# Mutating a nanobody against a CoA-binding domain protein

The target is a CoA-binding domain protein from Eubacteriales.

Target sequence: MAISMKNFFTDNQVAFIGFSSNPNSFSRKVYNDFVKAGIKVYPVNSKKFSEDGLEIYTDIGQLPQVPECVYILLNKENTKKAVERLKGKGIKKILFHSADTVDESTLNECKKMGIEAVVACPRMFLSNGLIHRLHGFIAGVKR

Starting nanobody, numbered sequentially along the chain: QVQLVESGGGLVQPGRSLRLSCAASGYNISLFLLAWYRQAPGKQRELVASIFSTGRTDYADSVKGRFTISRDNGKNTVYLQMNSLKPEDTAVYYCNVGGSNYWGQGTQVTVSS

Predicted structure:
Amino acid sequence: MAISMKNFFTDNQVAFIGFSSNPNSFSRKVYNDFVKAGIKVYPVNSKKFSEDGLEIYTDIGQLPQVPECVYILLNKENTKKAVERLKGKGIKKILFHSADTVDESTLNECKKMGIEAVVACPRMFLSNGLIHRLHGFIAGVKR
Amino acid sequence: QVQLVESGGGLVQPGRSLRLSCAASGYNISLFLLAWYRQAPGKQRELVASIFSTGRTDYADSVKGRFTISRDNGKNTVYLQMNSLKPEDTAVYYCNVGGSNYWGQGTQVTVSS
């Protein structure tokens, strides 16, 4: 028996916009959950930084291949800017972490761009339903 | 503040139907992925069905063809229509909004001869 939500991330890959330079951040905990689930993550942070063993991009246009799925973990203002930059990039789905990270105007822009916008904690998609209870998040967790 | 109230459970015979409701208050659920989970005695809570803001649905294999998840954004409510109930569907059913850590009290469904 399998829950089909596991297949949300096309080709088991995702661009992670809002990847933090702080390894102890909530952003990095979410990154680790993606990796543990076998998802290839393309970390994106508009501010340049280096970390051994990790290739970090400053713009989604720099990726060797642009995934169909993007995960955004930013405040509402920066989320809006990030979505505007995704126009025409072949993105089909965007996952927004919670109501604290996106507003209705941004979701409407996704709809106009033909992008399926989903608001949910990514842990709903990374495990079968037996462990989703353990991975719930309080809304508004962002550094 | 989010409040979730599940209702519509009960004791029914195998083969019967129930319709569960989950009324949300404290914020608008229309943008969120919504889901129903269930927890049987001695088992972990498991995902049963989900419905995207676009209307797309997903189901656990054990309930496909028997259960239907739906949403009424105007009433800020998510539903689970459960047909052809079996004893193994016995559980407390919970709704969830967007993978949040908040859970209501749930509604008990008991399917028994």
């Amino acid at each position: 028996m399998a829950i089909s939500m596991k297949n949300f991330f096309t080709d088991n890959q995702v661009a992670f916009i809002g990847f933090s330079s702080n390894p102890n951040s909530f952003s990095r905990k979410v990154y680790n959950d993606f990796v543990k689930a076998g998802i290839k993550v393309y970390p994106v942070n508009s501010k340049k930084f280096s970390e051994d063993g990790l290739e970090i991009y400053t713009d989604i246009g720099q990726l060797p291949q642009v995934p169909e799925c993007v995960y955004i973990l930013l405040n509402k203002e920066n989320t809006k800017k990030a979505v505007e930059r995704l126009k025409g990039k072949g993105i089909k789905k965007i996952l927004f972490h919670s109501a604290d990270t996106v507003d209705e105007s941004t979701l409407n822009e996704c709809k106009k761009m033909g992008i399926e916008a989903v608001v949910a904690c990514p842990r709903m998609f990374l495990s079968n339903g037996l462990i989703h209870r353990l991975h719930g998040f309080i809304a508004g967790v962002k550094r | 503040q989010v409040q979730l109230v599940e209702s519509g459970g009960g004791l029914v015979q195998p083969g019967r139907s129930l319709r569960l409701s989950c009324a949300a208050s404290g914020y608008n659920i229309s943008l969120f992925l919504l889901a129903w989970y269930r927890q049987a005695p001695g088992k972990q809570r498991e995902l049963v069905a989900s419905i995207f803001s676009t209307g797309r649905t997903d189901y656990a294999d054990s309930v496909k063809g028997r259960f239907t998840i739906s949403r009424d954004n105007g009433k800020n409510t998510v539903y689970l229509q459960m047909n052809s109930l079996k004893p193994e569907d016995t559980a407390v059913y919970y709704c969830n909004v967007g993978g949040s850590n908040y859970w209501g009290q749930g509604t008990q469904v008991t399917v028994s001869s």

Every structure and binding outcome here is an in silico prediction, not a measurement.

## The three CDRs

The first variant is D58->M in CDR2, where the aspartate grazes target S4. It is predicted to bind far more weakly than the starting design, our initial template. No reliable pose emerges; perhaps this spot needs a polar group.

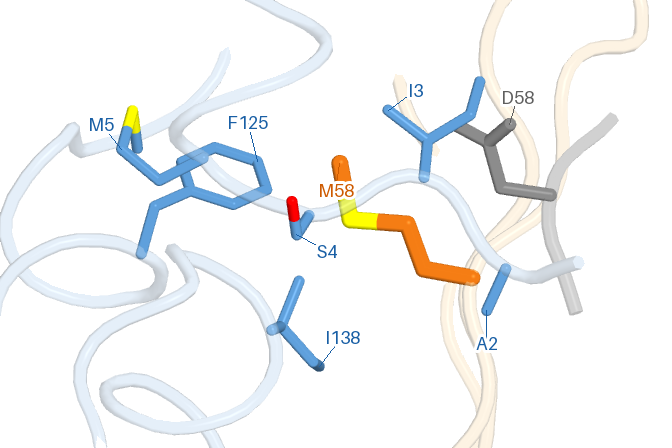
D58->M near target I3, S4 and M5, with the old side chain gray, the new one orange and target residues blue. Only one of the repeated predictions is pictured each time, with dashes for its possible hydrogen bonds; the discussion ignores those that don't recur across predictions.

Next come L33->F, G99->K and N101->M. L33 rests against target A120, M124 and F125 and shares a backbone hydrogen bond with V119. G99 brushes target C121 and M124, and N101 skims G136 and F137. Computed binding drops sharply and the pose becomes uncertain. Crowding near target M124 is plausible, but no single mutation can be blamed.

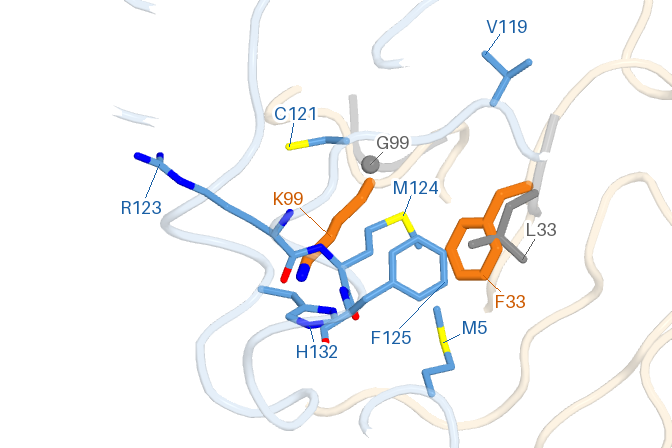
L33->F and G99->K, overlaid on the earlier pose near target C121, M124 and F125.

L31->N, A35->M and N96->G alter a leucine lying against target L107 and two residues at the fringe of target M124. This is a poorer predicted binder, with no dependable pose. Putting an amide beside a leucine may cost hydrophobic contact.

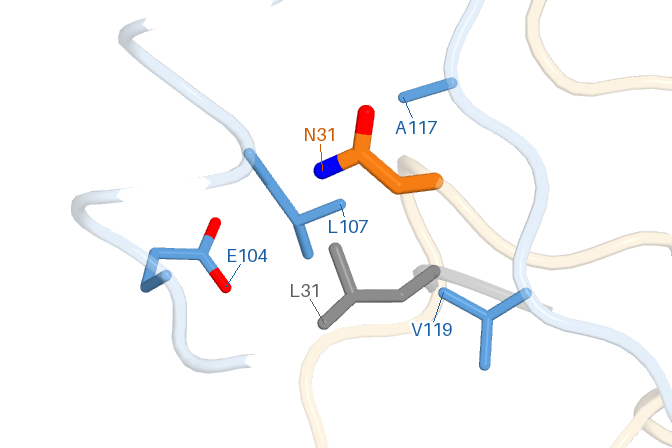
L31->N near target L107, A117 and V119.

## CDR2 and CDR1 along the target strand

T54->S removes a methyl group from a residue lying against target E116. The modelled interface improves, and this variant becomes the template. S54 has no steady contact, while framework W103 gains target I131 and D61 leaves target M1. The contacts offer no clear explanation.

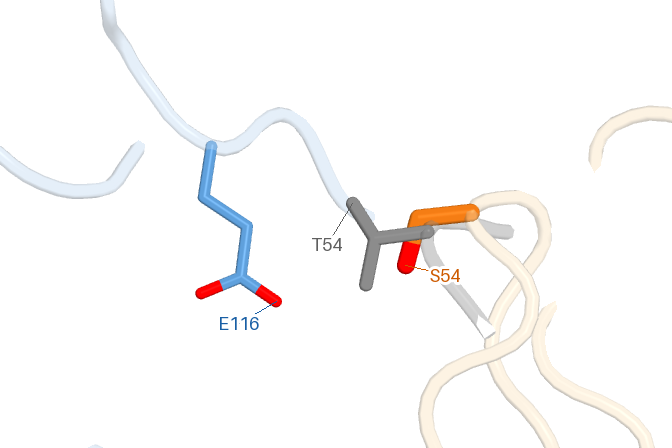
T54->S beside target E116.

The next variant combines F32->Y, F52->L and S53->T. F32 sits against target S98, A99 and V119, F52 covers V118 and F125, and S53 grazes A117. Computed binding goes down. In a shifted pose, Y32 hydrogen-bonds to target E104 and L52 moves to I3. Other hydrogen bonds form, but the backbone bonds from L33 to target V119 and G98 to target C121 disappear, as does R56's salt bridge with target E116. The new bonds probably cannot replace those anchors.

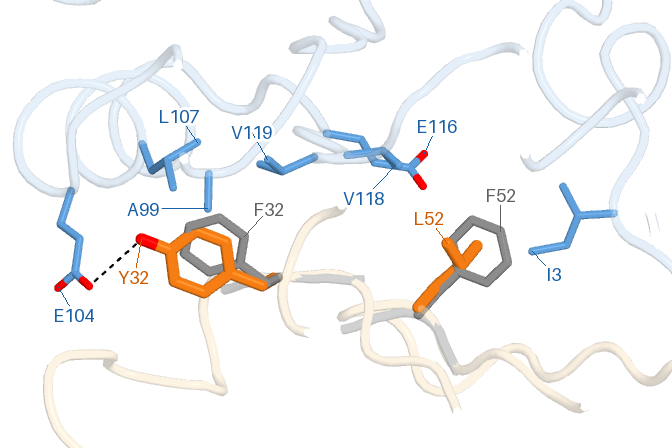
F32->Y and F52->L near target I3, E104, V118 and V119, with the old binder overlaid on the new pose.

S53->T alone adds a methyl at the light contact with target A117. The variant is a much poorer predicted binder and cannot be placed reliably. A branched side chain may fit badly in this template.

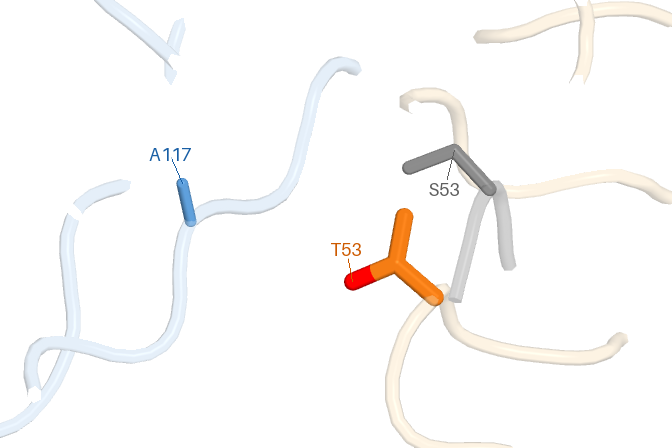
S53->T beside target A117.

## CDR1 and its neighboring loops

F32->M, G98->W and G99->L replace the ring on target S98, A99 and V119, the glycine backbone-bonded to C121, and the glycine brushing C121 and M124. The modelled interface deteriorates badly, leaving no trustworthy pose. Large side chains may keep CDR3 from approaching the target backbone.

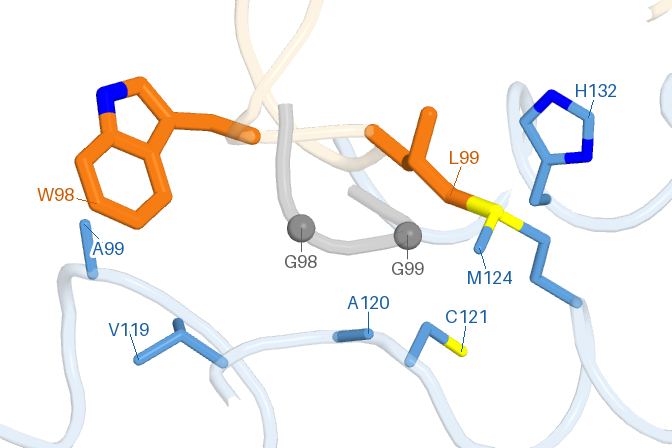
G98->W and G99->L near target A120, C121 and M124.

L31->V, N96->T and G98->A are smaller changes, at residues meeting target L107, M124 and C121 respectively. Computed binding falls steeply, and the pose is unresolved. Valine may fall short of target L107, or even alanine may be too large at binder position 98.

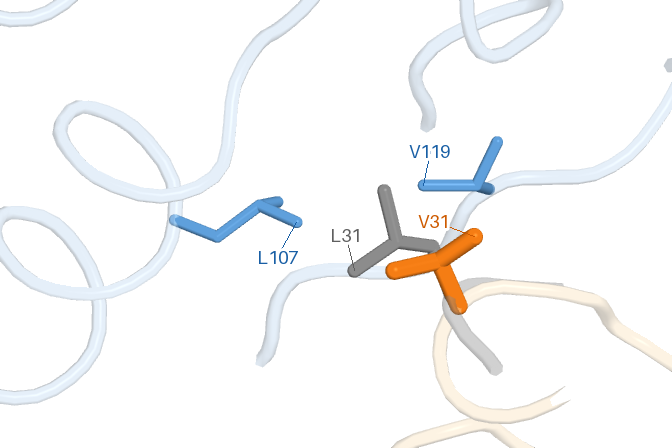
L31->V near target L107 and V119, overlaid on the earlier pose.

L31->V returns with S50->D and Y59->A. L31 contacts target L107, while S50 and Y59 skim target M5 and I3. This variant is predicted to bind much more weakly, again without a settled pose. Valine is a shared suspect, but a new charge and a lost ring could also be responsible.

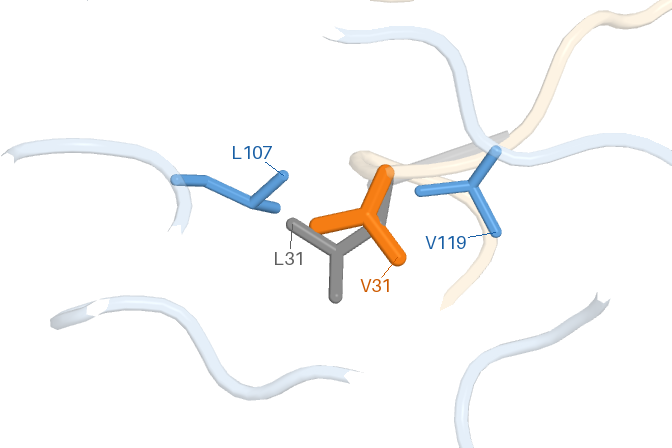
L31->V, overlaid on the earlier pose beside target L107 and V119.

F32->Y by itself adds a hydroxyl to the ring on target S98, A99 and V119. The modelled interface deteriorates markedly, and no convincing pose is found. With these neighboring residues, the hydroxyl may be hard to accommodate.

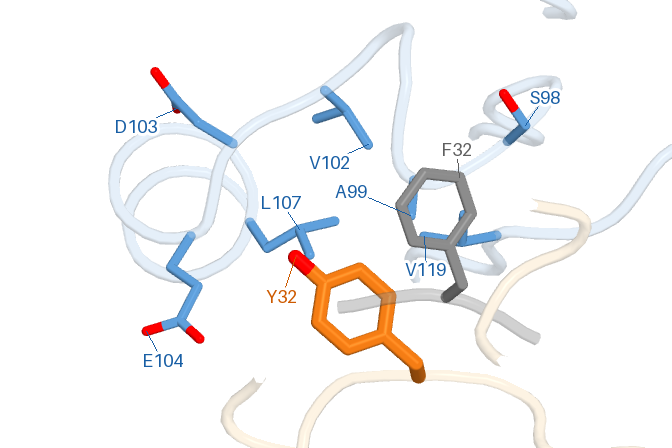
F32->Y among target S98, A99, E104 and V119.

S30->R, L31->F and F32->Y change consecutive CDR1 residues. S30 has no steady partner, L31 meets target L107, and F32 meets S98, A99 and V119. The variant is predicted to bind more tightly and becomes the template, keeping S54.

The pose shifts. R30 hydrogen-bonds to target N108 and lies against K111 despite their like charges. F31 spreads over target L107, N108 and A117 and forms a backbone bond with V119, which Y32 also touches. Binder N28 and S53 gain hydrogen bonds to target E104 and the A117 backbone, S50 reaches target I3, and L47 loses target G129. The loop seems to reseat as a unit, which could explain why tyrosine is now tolerated, though no mutation can take individual credit.

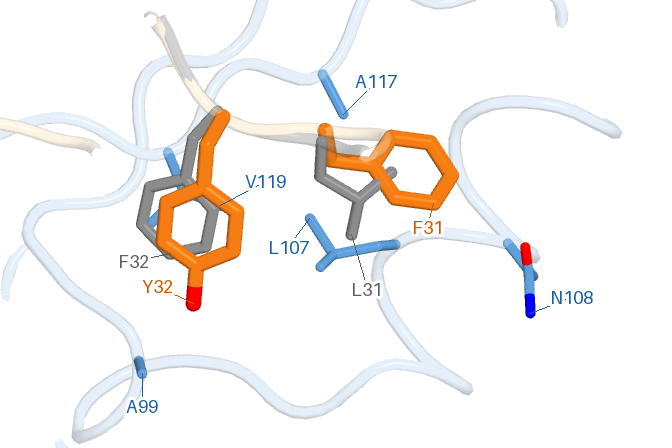
L31->F and F32->Y near target L107, N108, A117 and V119, with the old binder overlaid on the new pose.

## Polar contacts around CDR2

S53->T, R56->S and D58->E come together. S53 and D58 hydrogen-bond to the backbones of target A117 and S4, and R56 forms a salt bridge with target E116 close to the positive K93. Computed binding is essentially unchanged, so the template stays. T53 bonds to target E116 and touches V118, E58 keeps the S4 bond and adds one to N7, and S56 only grazes N7. The new bonds and the removal of a positive charge near target K93 may offset the lost salt bridge and the contacts shed by F31, F52 and S54.

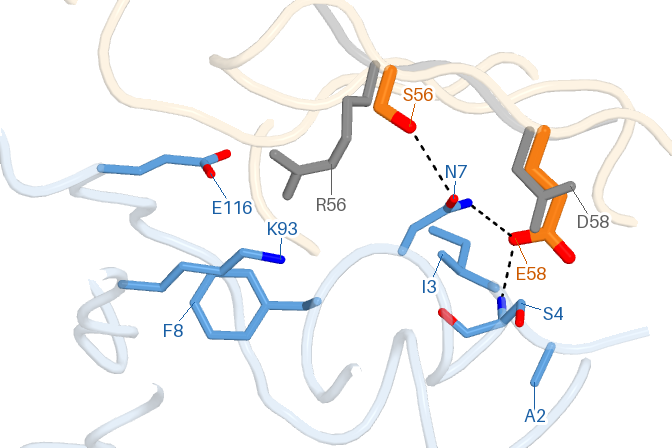
R56->S and D58->E near target S4, N7, K93 and E116.

S53->R, G98->D and G99->T affect the hydrogen bonds to target A117 and C121, plus light contacts with C121, M124 and L134. The result is a far poorer predicted binder with no clear pose. Bulk and charge so close to the target backbone are likely obstacles.

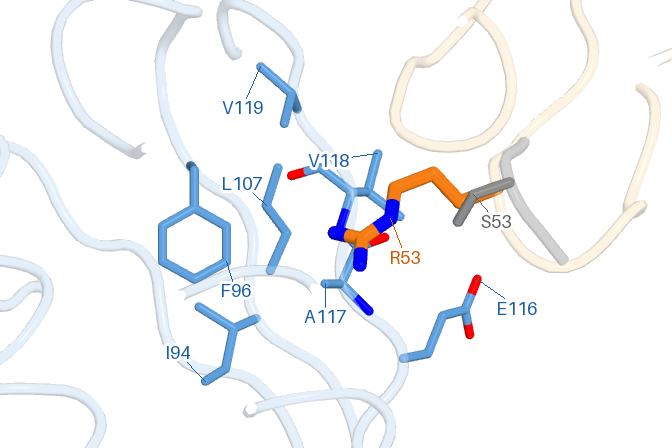
S53->R near target E116, A117 and V118, overlaid on the earlier pose.

N28->P, S50->R and R56->Q replace residues that hydrogen-bond to target E104, touch I3 and pair with E116, respectively. Computed binding goes down sharply, and the placement is uncertain. Proline lacks asparagine's amide, arginine may crowd target I3, and glutamine cannot form a salt bridge; any could contribute.

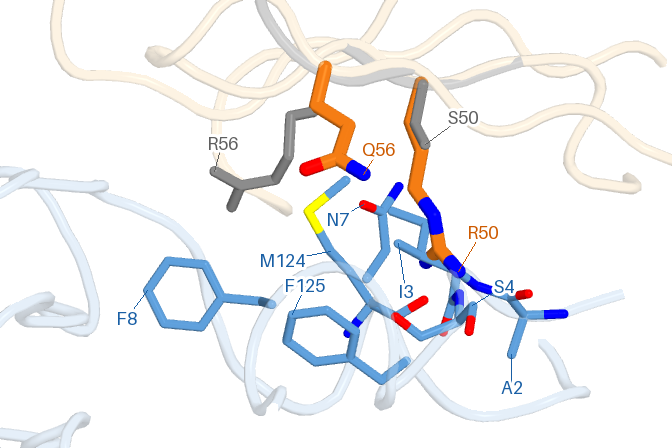
S50->R and R56->Q near target I3, S4 and N7, overlaid on the earlier pose.

## Beside target V119 to C121

L33->I moves the branch point of a side chain nestled among target I3, A120, M124 and F125, whose backbone bonds to V119. The variant is predicted to bind more weakly. I33 keeps that bond but trades target I3 for V118, while F31 loses contact with target A117 and S54 stops resting against E116. Branching nearer the backbone probably nudges the loops out of position.

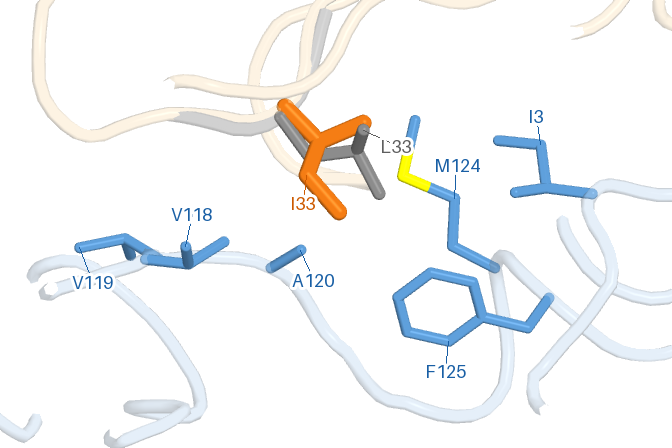
L33->I among target I3, V118, A120, M124 and F125.

G98->H adds a ring to the residue whose backbone bonds to target C121. The modelled interface deteriorates severely, with no reliable pose. Every replacement of G98 has fared this badly, though only this one comes alone. The site probably lacks room for a side chain or needs glycine's backbone flexibility.

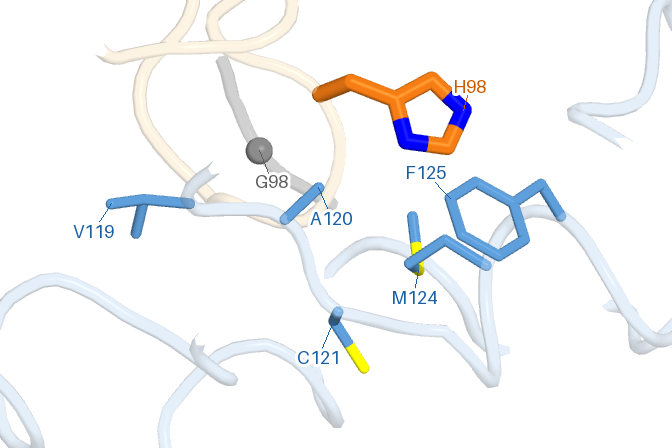
G98->H near target A120, C121 and M124.

## The whole interface

The best design carries S30->R, L31->F, F32->Y and T54->S. It is predicted to bind far more tightly than the start, with moderate confidence in the modelled interface.

Final sequence: QVQLVESGGGLVQPGRSLRLSCAASGYNIRFYLLAWYRQAPGKQRELVASIFSSGRTDYADSVKGRFTISRDNGKNTVYLQMNSLKPEDTAVYYCNVGGSNYWGQGTQVTVSS

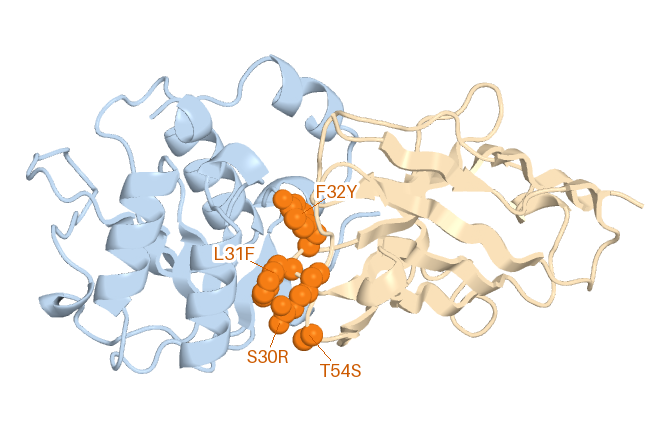
The final complex, with the target pale blue, the binder pale orange and the changed side chains as orange spheres.

The predictions favor a binder that lies close along the target's E116 to C121 stretch, with backbone bonds from binder positions 31 and 33 to V119 and from 98 to C121. They prefer glycine at 98 and leucine at 33, facing the hydrophobic patch around target M124 and F125, with F52 covering target F8 and V118. In CDR1, they favor R30, F31 and Y32 as a set, spanning target L107, N108 and V119.

CDR2 appears to suit small polar residues at 53 and 54, an acidic residue at 58 near target S4, and a partner for target E116, though the salt bridge can be traded for other contacts. The predictions argue against side chains at 98, isoleucine at 33, methionine at 58, and adding Y32 or T53 without accompanying changes.